# Mutating a minibinder against a Collimonas Knr4/Smi1-like protein

The target is a Knr4/Smi1-like domain-containing protein from Collimonas.

Target sequence: MTIKELTAVLQPPEVPIEAPSSGGWSEVERRLKTALPQDYKDYVEIFGSGAVSNFLWILNPFSVNPNLNLEQQLKTQTDVLGDLRNYGEDVPYRCFPQAGGIFPFALSDNGDVLYWLTNGLPAEWTVVVNEARGPEWQHFDLPMTDFVTGVLTKKFSCHIFPSNFPGQFPNFSPKC

Starting binder sequence: MKSKKERELKKEYLEFLEELFEILKKELAEVEEEFQKNPSEEQKERIEELKKMMVFVLRELYYMKHKVLFLDDDDEDED

Predicted starting complex, target first:
């Protein structure tokens, strides 16, 4: 249901780039030692790698680009937050795999990071956004696809994002 | 021409940020060492000031790495 609402406002590509391989999700989830939200897996199946309105990049564990790879970015962003905390920034969330830790699932064009807040079962995970160039954090009590749909339809806004996003006509640009 | 010059300026700024961060890191280590030997409120304030500058530089560094490594790679056709 949730991915259906997203595809109503964001047209999928004819051929998704870096689509999941057969049995690929089982291997990804085994390495991560967690199931991932079904709406996220549906997103990757349907859209693959690419940019939402030339701004948001949902990470893809099947991407050959380490900057877009979900598993690589989990390590990268955990290290970034550790560095920031080490030099005194107040990072108000623990990092996955700690209970209720944050798990990055997207990057913006400006380097903002979107995380799951991993409370409860994967279907219950919500969204936290961290500003690239400052200490701002914003929590949305929504699954990933509801967050993306809501921003694209302007049902609400994320103050961390630039005012010109999402623009008038959301689009998806397949790219790796 | 504009894209190539812009990319070169971003890489130059990235190098500057990396150098600046290392300078601040050395300064912090020196002030922290002196603080351990001779604690003072002045040195405590300096440590906090350096850490704030380092966080700012670090966030700028990660932002520029994102811009240089992620967004500009699609402009290169060679190699």
């Amino acid at each position: 249901m949730t991915i259906k609402e997203l595809t109503a406002v964001l047209q999928p590509p004819e051929v998704p780039i870096e689509a999941p391989s057969s049995g690929g999700w089982s291997e990804v989830e085994r390495r991560l030692k967690t199931a991932l939200p079904q709406d996220y897996k549906d997103y990757v199946e349907i859209f693959g790698s690419g940019a939402v309105s030339n701004f948001l990049w949902i990470l893809n564990p099947f991407s050959v680009n380490p900057n877009l790879n979900l598993e690589q970015q989990l390590k990268t962003q955990t290290d970034v937050l550790g560095d920031l905390r080490n030099y005194g920034e107040d990072v108000p969330y623990r990092c996955f795999p700690q209970a209720g830790g944050i798990f990055p699932f997207a990057l913006s064009d400006n380097g903002d990071v979107l995380y799951w807040l991993t409370n409860g079962l994967p279907a219950e995970w919500t969204v936290v956004v961290n500003e690239a160039r400052g200490p701002e954090w914003q929590h949305f009590d929504l699954p990933m696809t509801d967050f993306v749909t809501g921003v694209l339809t302007k049902k609400f806004s994320c103050h961390i994002f630039p005012s010109n996003f999402p623009g008038q006509f959301p689009n998806f640009s397949p790219k790796c | 021409m504009k894209s190539k010059k812009e990319r070169e300026l971003k890489k130059e700024y990235l190098e500057f940020l990396e150098e600046l961060f290392e300078i601040l890191k050395k300064e912090l280590a020196e002030v922290e060492e002196e603080f351990q030997k001779n604690p003072s409120e002045e040195q405590k304030e300096r440590i906090e000031e350096l850490k704030k500058m380092m966080v700012f530089v670090l966030r700028e560094l990660y932002y520029m790495k994102h811009k240089v490594l992620f967004l500009d790679d699609d402009d290169e056709d060679e190699d």

All structures and mutation effects here are computed predictions, not measurements.

## Step 1

V55->T + D72->N + D73->N ranks better than the starting design and becomes the running best. On the binder's second helix, T55 lies against target Y87 and E89 just as valine did, and its hydroxyl may suit these partly polar neighbours. In the binder's tail loop, N72 stays clear of the target and N73 grazes target N65. Shedding two negative charges could also help, but the contributions cannot be separated.

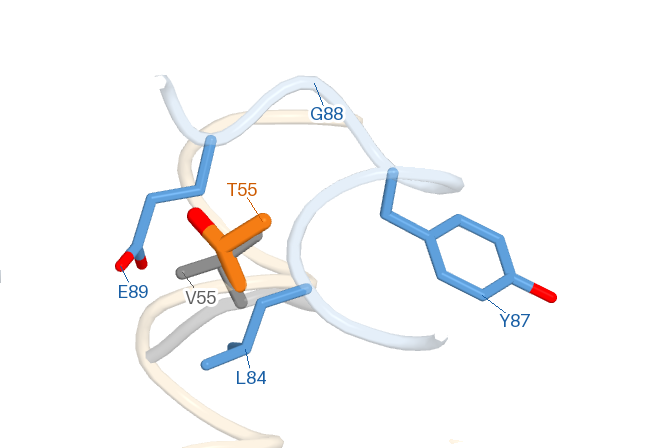
V55->T beside target L84, Y87 and E89, with the old side chain gray, the new one orange and target residues blue. Each close-up shows one of several predicted models, with close polar atoms joined by dashes; the text follows the consensus of the predictions, so the two can differ.

## Step 2

K25->H + R59->Q + H66->R scores far below the running best and is discarded. The binder can no longer be placed reliably, so only the old contacts offer clues. Binder R59, on the second helix, forms a salt bridge with target E89 and hydrogen bonds to target N130 and the backbone of E131, A132 and G134. A shorter, neutral glutamine probably cannot sustain that network, though replacing binder H66, which bonds to the target backbone at S108, D109 and G111, may also matter.

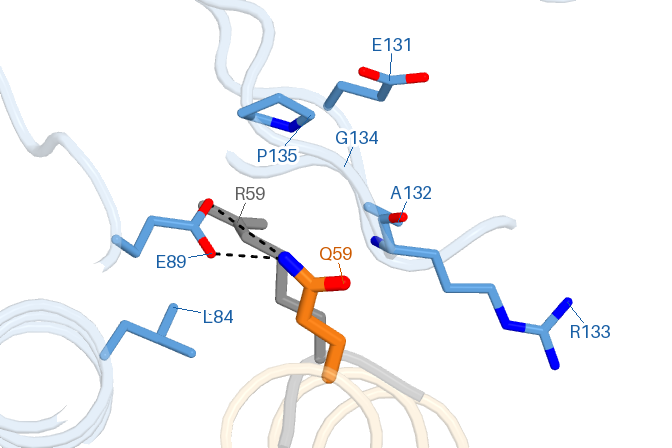
R59->Q with target E89 and residues E131 to P135.

## Step 3

E60->R + L69->K + F70->M is predicted to be harmless, but brings no gain and is not kept. Reversing the charge at binder position 60 removes a salt bridge to target R133. The binder shifts, and M70 leaves target W57, while K69 moves from target N67 onto W57 and pairs with target D109. The new contacts may offset the lost ones.

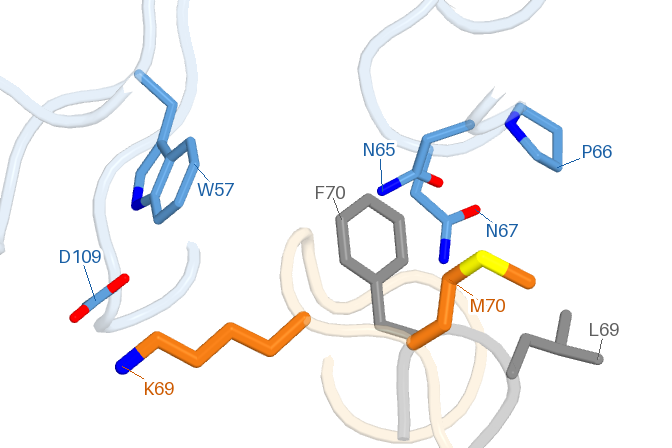
L69->K + F70->M near target W57, N67 and D109, with the old binder overlaid on the new pose.

## Step 4

The predicted effect of L58->M + R59->L + Y62->H is strongly negative, and the running best stands. No dependable pose emerges. Leucine at binder position 59 cannot supply arginine's charge or side-chain hydrogen bonds. The other two mutations disturb the face that meets a target helix, where binder L58 rests on D83, L84 and Y87 and binder Y62 hydrogen bonds to D83, so the damage may be shared.

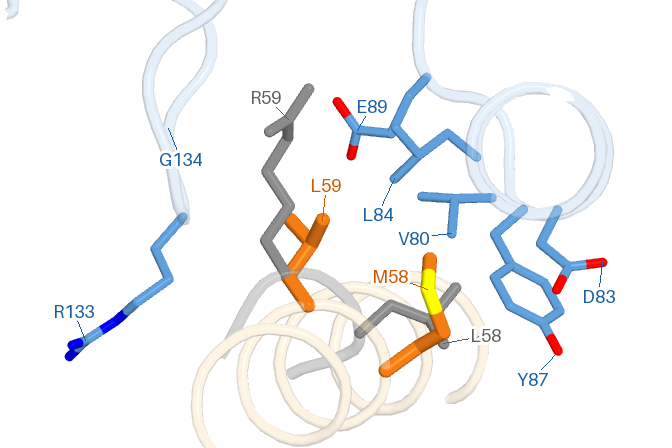
R59->L + L58->M among target D83, L84, Y87 and E89.

## Step 5

F21->W + K67->I + L69->G scores level with the running best and is set aside. On the binder's first helix, W21 keeps an aromatic ring against target Y87. Binder I67 exchanges a hydrogen bond to the backbone of target D109 for packing against D109 and G111, while G69 lets go of target N67. The pose adjusts, and binder Y62 switches its hydrogen bond from target D83 to Q77, which suggests some room for rearrangement.

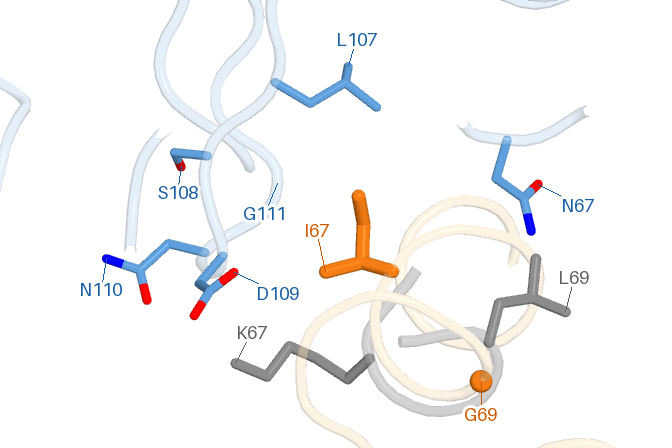
K67->I + L69->G with target N67, D109 and G111.

## Step 6

E60->D + L69->I + N73->S ranks worse and is dropped. Binder D60 retains the salt bridge to target R133, but I69 loses target N67, and S73 loses a faint touch on target N65. Binder H66 also gives up its contacts with target D109 and N110. Isoleucine branches close to the backbone and may sit less comfortably at this end of the helix, though no single cause is established.

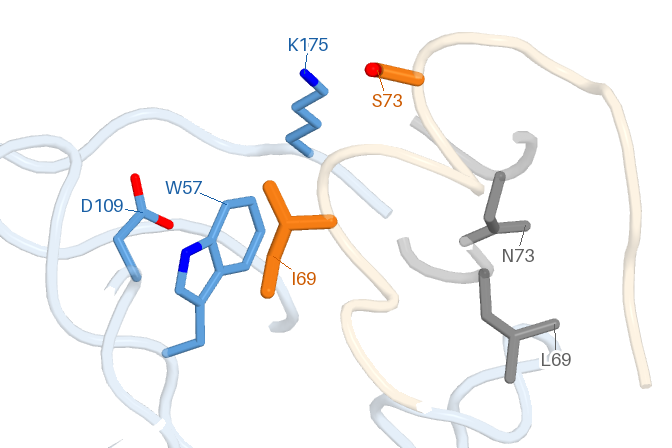
L69->I + N73->S with target W57, D109 and K175, the old binder superimposed on the new pose.

## Step 7

F21->M + R59->Y + E60->Y is predicted to be very harmful, so it is not adopted. Binder Y59 occupies roughly arginine's place and hydrogen bonds to target E89, yet the salt bridge and the bonds to the target backbone are gone. Filling the space appears insufficient. Meanwhile, binder Y60 loses target R133, and M21 only skims target Y87.

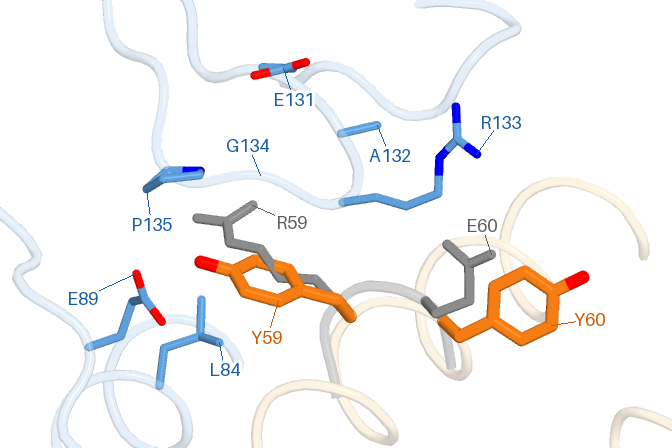
R59->Y + E60->Y beside target L84, E89, R133 and G134.

## Step 8

H66->Y + F70->M + D74->V scores below the running best, which stays. Of histidine's hydrogen bonds to the target backbone, binder Y66 keeps only the one to S108, perhaps because the longer ring fits this loop differently. Binder M70 touches target W57 and L68, while V74 trades a salt bridge with target K175 for packing on K175 and W57. The added nonpolar contact apparently does not repay the polar losses.

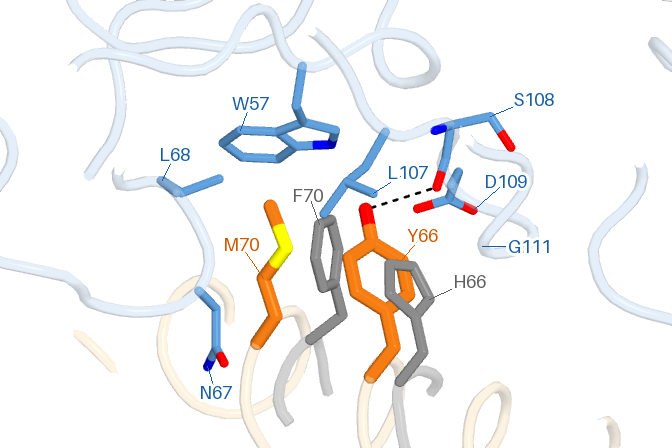
H66->Y + F70->M near target W57, L68, L107 and S108.

## Step 9

M54->F + R59->K + L69->Q ranks far worse and is rejected. Binder K59 preserves the positive charge but holds only target L84 and the backbone of G134, with no salt bridge to E89. Lysine's single amino group probably cannot span the partners reached by arginine's broad guanidinium group. Binder F54 still meets target Y87 and Q69 makes only glancing contacts, but the pose moves, so these mutations may contribute too.

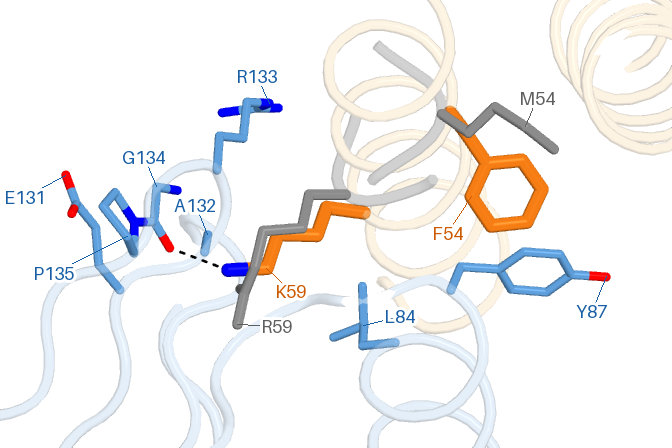
R59->K + M54->F with target L84, Y87 and G134.

## Step 10

For M54->V + E60->R + H66->L, the predicted effect is neutral, and nothing is carried forward. Binder V54 stays on target Y87. Binder R60 replaces the salt bridge to target R133 with packing and a bond to its backbone. Binder L66 loses histidine's hydrogen bonds and just brushes target L107 and G111. Those bonds are therefore dispensable in this combination, possibly because new packing compensates, including binder K25 on target Y87 and binder F70 on target L68.

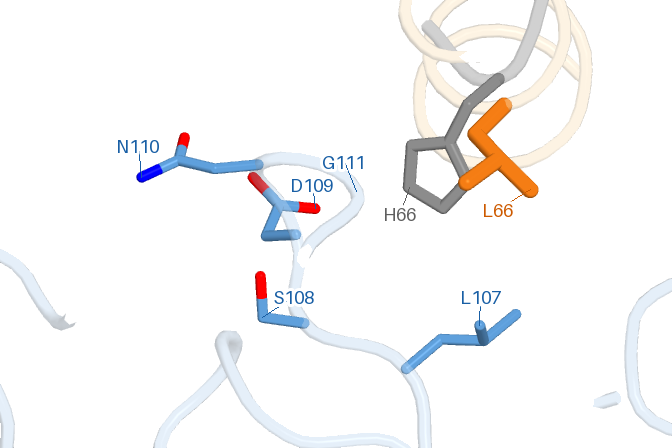
H66->L beside target residues L107 to G111.

## Step 11

R59->M + E60->V + K67->R has a strongly negative predicted effect and is discarded. The complex is too uncertain for new contacts to be read. Methionine at binder position 59 is long but lacks arginine's polar tip, and binder V60 cannot pair with target R133. Losing R59 is the likeliest explanation, since it is common to every large drop so far.

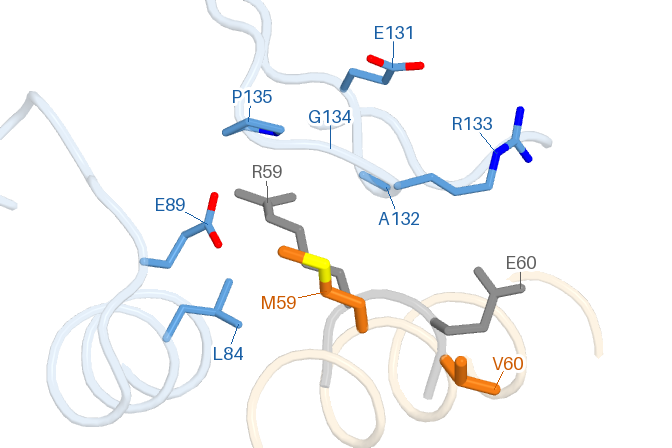
R59->M + E60->V near target E89, A132 and R133.

## Step 12

E18->Q + L69->Y + L71->P is predicted to be helpful, and all three mutations enter the running best. Where binder L71 had no lasting contact, P71 nestles against target W57 and L68. Binder Y69 hydrogen bonds through its backbone to target N67, and binder F70 extends its reach from target W57 to N67, L68 and L107.

Proline restricts the backbone and may hold the loop against this largely hydrophobic patch. The gain comes despite a lost salt bridge between binder D74 and target K175. Binder position 18 remains off the interface.

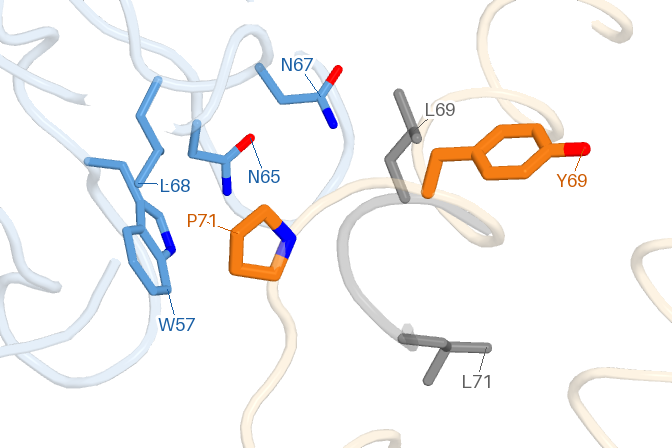
L71->P + L69->Y with target W57, N67 and L68, the old binder overlaid on the new pose.

## Step 13

K10->A + M54->I + V68->I scores above the running best and replaces it. Binder I54 lies against target Y87, as methionine did, and binder K25 now joins it there. The less flexible isoleucine may give the ring a firmer seat. Binder A10 and I68 make no consistent contact with the target, so the contacts explain this gain only partly.

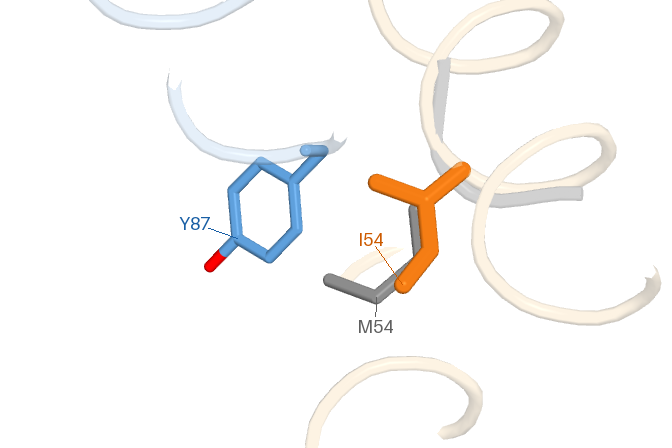
M54->I against target Y87.

## Step 14

K25->L + Y63->F + F70->V ranks far worse and is not kept. Binder L25 maintains contact with target Y87, but the small V70 retains only target W57 from the patch that phenylalanine covered. Binder F63, lacking the hydroxyl, leaves target R133. The binder shifts and its H66 loses its bonds to the target backbone, suggesting that the two original aromatic residues help position this end of the helix.

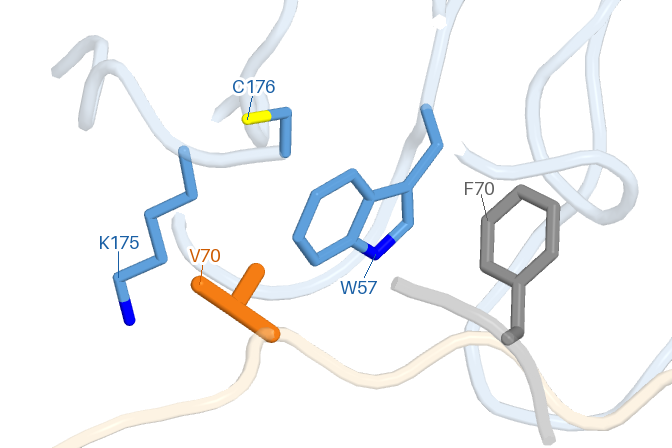
F70->V near target W57, K175 and C176, with the old binder superimposed on the new pose.

## Step 15

With L58->D + H66->F + P71->V, the predicted effect is negative, and the running best is unchanged. Binder D58 places a negative charge next to target D83, a likely repulsion, and loses target Y87. Binder F66 lies along target L107 to G111, but its ring cannot make histidine's hydrogen bonds. Binder V71 keeps target W57 while exchanging target L68 for K175. Each mutation could carry part of the cost.

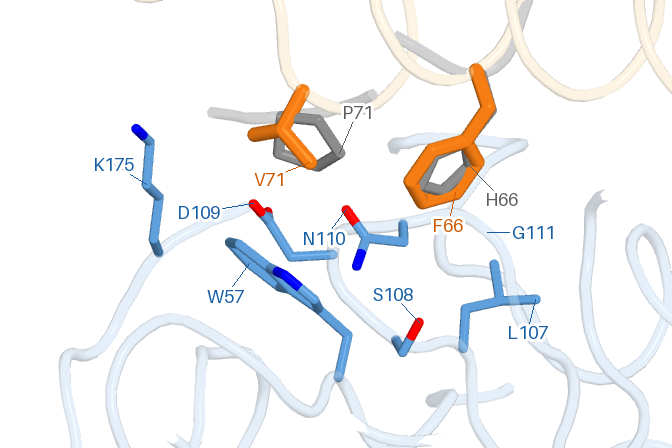
H66->F + P71->V with target W57, K175 and residues L107 to G111.

## Step 16

F21->L + H66->L + F70->V is predicted to be harmful and is dropped. Binder L21 falls away from target Y87, L66 makes only light contact, and V70 loses target N67 and L107. Binder R59 also loses its bonds to target N130 and G134. Since H66->L is tolerated in step 10, the removal of two phenylalanine rings is a plausible cause, although the surrounding sequence differs.

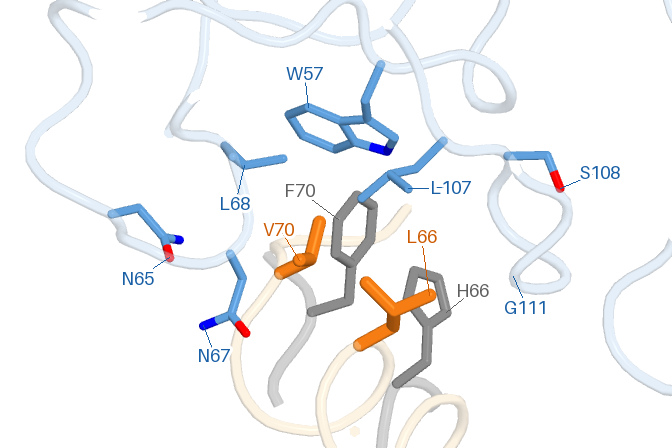
H66->L + F70->V among target W57, L68, L107 and G111.

## Step 17

I54->M + Y63->L + P71->R scores below the running best and is left behind. Binder M54 still touches target Y87, while L63 keeps target R133 but loses N110. Binder R71 leaves target L68 and forms a salt bridge with target D109, but binder K67 loses its own bridge to that residue. R71 also approaches the positive target K175, so its new charge may cost more than it returns.

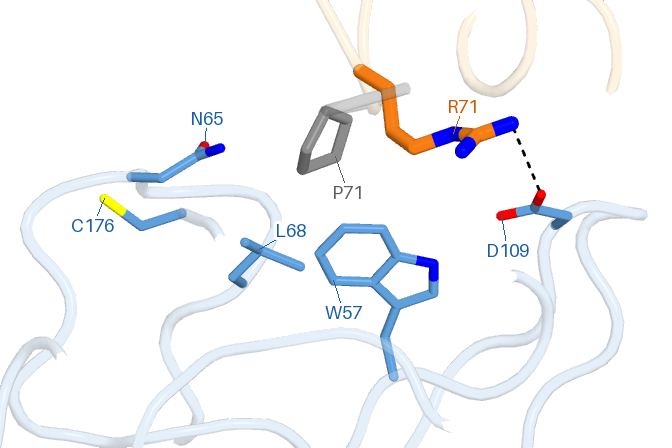
P71->R near target W57, L68 and D109.

## Step 18

K51->D + I54->F + E60->Q ranks far worse, and the running best holds. Binder D51 and F54 both remain against target Y87, though binder K25 loses it. The salt bridges from binder positions 60 and 67 to target R133 and D109 disappear. The contacts do not fully explain so large a drop, as steps 3 and 10 tolerate losing the R133 bridge. Crowding by F54 or the charge reversal at position 51 may be involved.

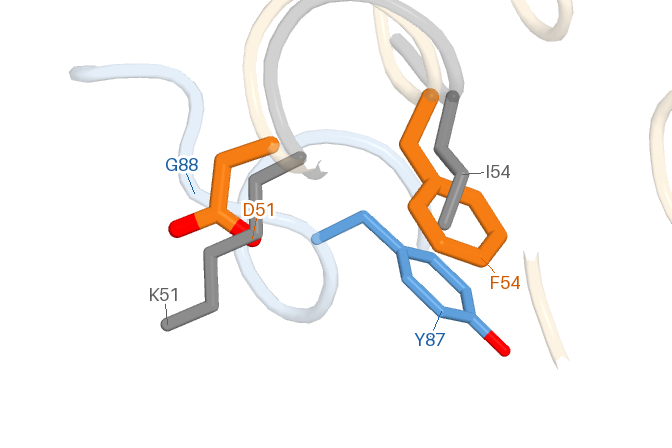
K51->D + I54->F beside target Y87 and G88.

## The final design

The best design overall comes from step 13 and ranks far better than the start, with a confidently predicted interface. It carries K10->A + E18->Q + M54->I + V55->T + V68->I + L69->Y + L71->P + D72->N + D73->N.

Final binder sequence: MKSKKERELAKEYLEFLQELFEILKKELAEVEEEFQKNPSEEQKERIEELKKMITFVLRELYYMKHKIYFPNNDDEDED

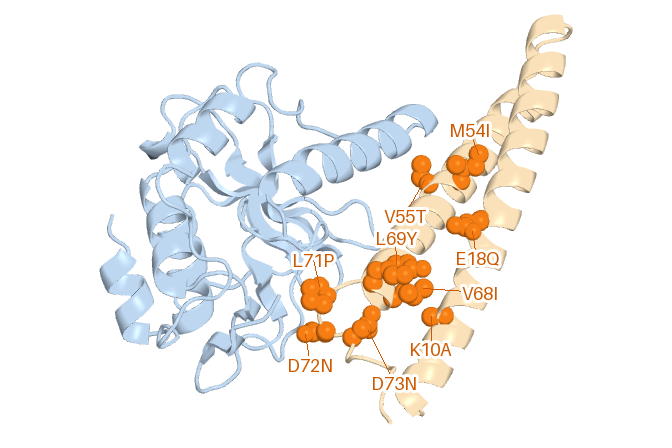
The whole final complex, with the target pale blue, the binder pale orange and side chains that differ from the start as orange spheres.

## What this target wants from a binder

Because mutations always come in groups, each preference is an inference. Most clearly, the predictions favor arginine at binder position 59, where it pairs with target E89 and bonds to target N130 and the following loop. Every design with glutamine, leucine, tyrosine, lysine or methionine there ranks far worse.

Around target L84 and Y87, they favor close packing from binder F21, L28, I54, T55 and L58, flanked by K25 and K51, with binder Y62 bonding to target D83. At target W57 and L68, they favor a large hydrophobic residue followed by a rigid one, as in binder F70 and P71. Between these patches, binder Y63, H66 and K67 offer aromatic packing, hydrogen bonds and a positive charge to target L107 through G111. Binder positions 60, 66, 67 and 69 tolerate some substitutions, apparently when other contacts compensate.

The predictions argue against replacing binder R59, placing an acid at position 58 beside target D83, shrinking F70 to valine, or giving up Y63 or P71. Phenylalanine at binder position 54 is also suspect, as it appears only in designs that rank far worse.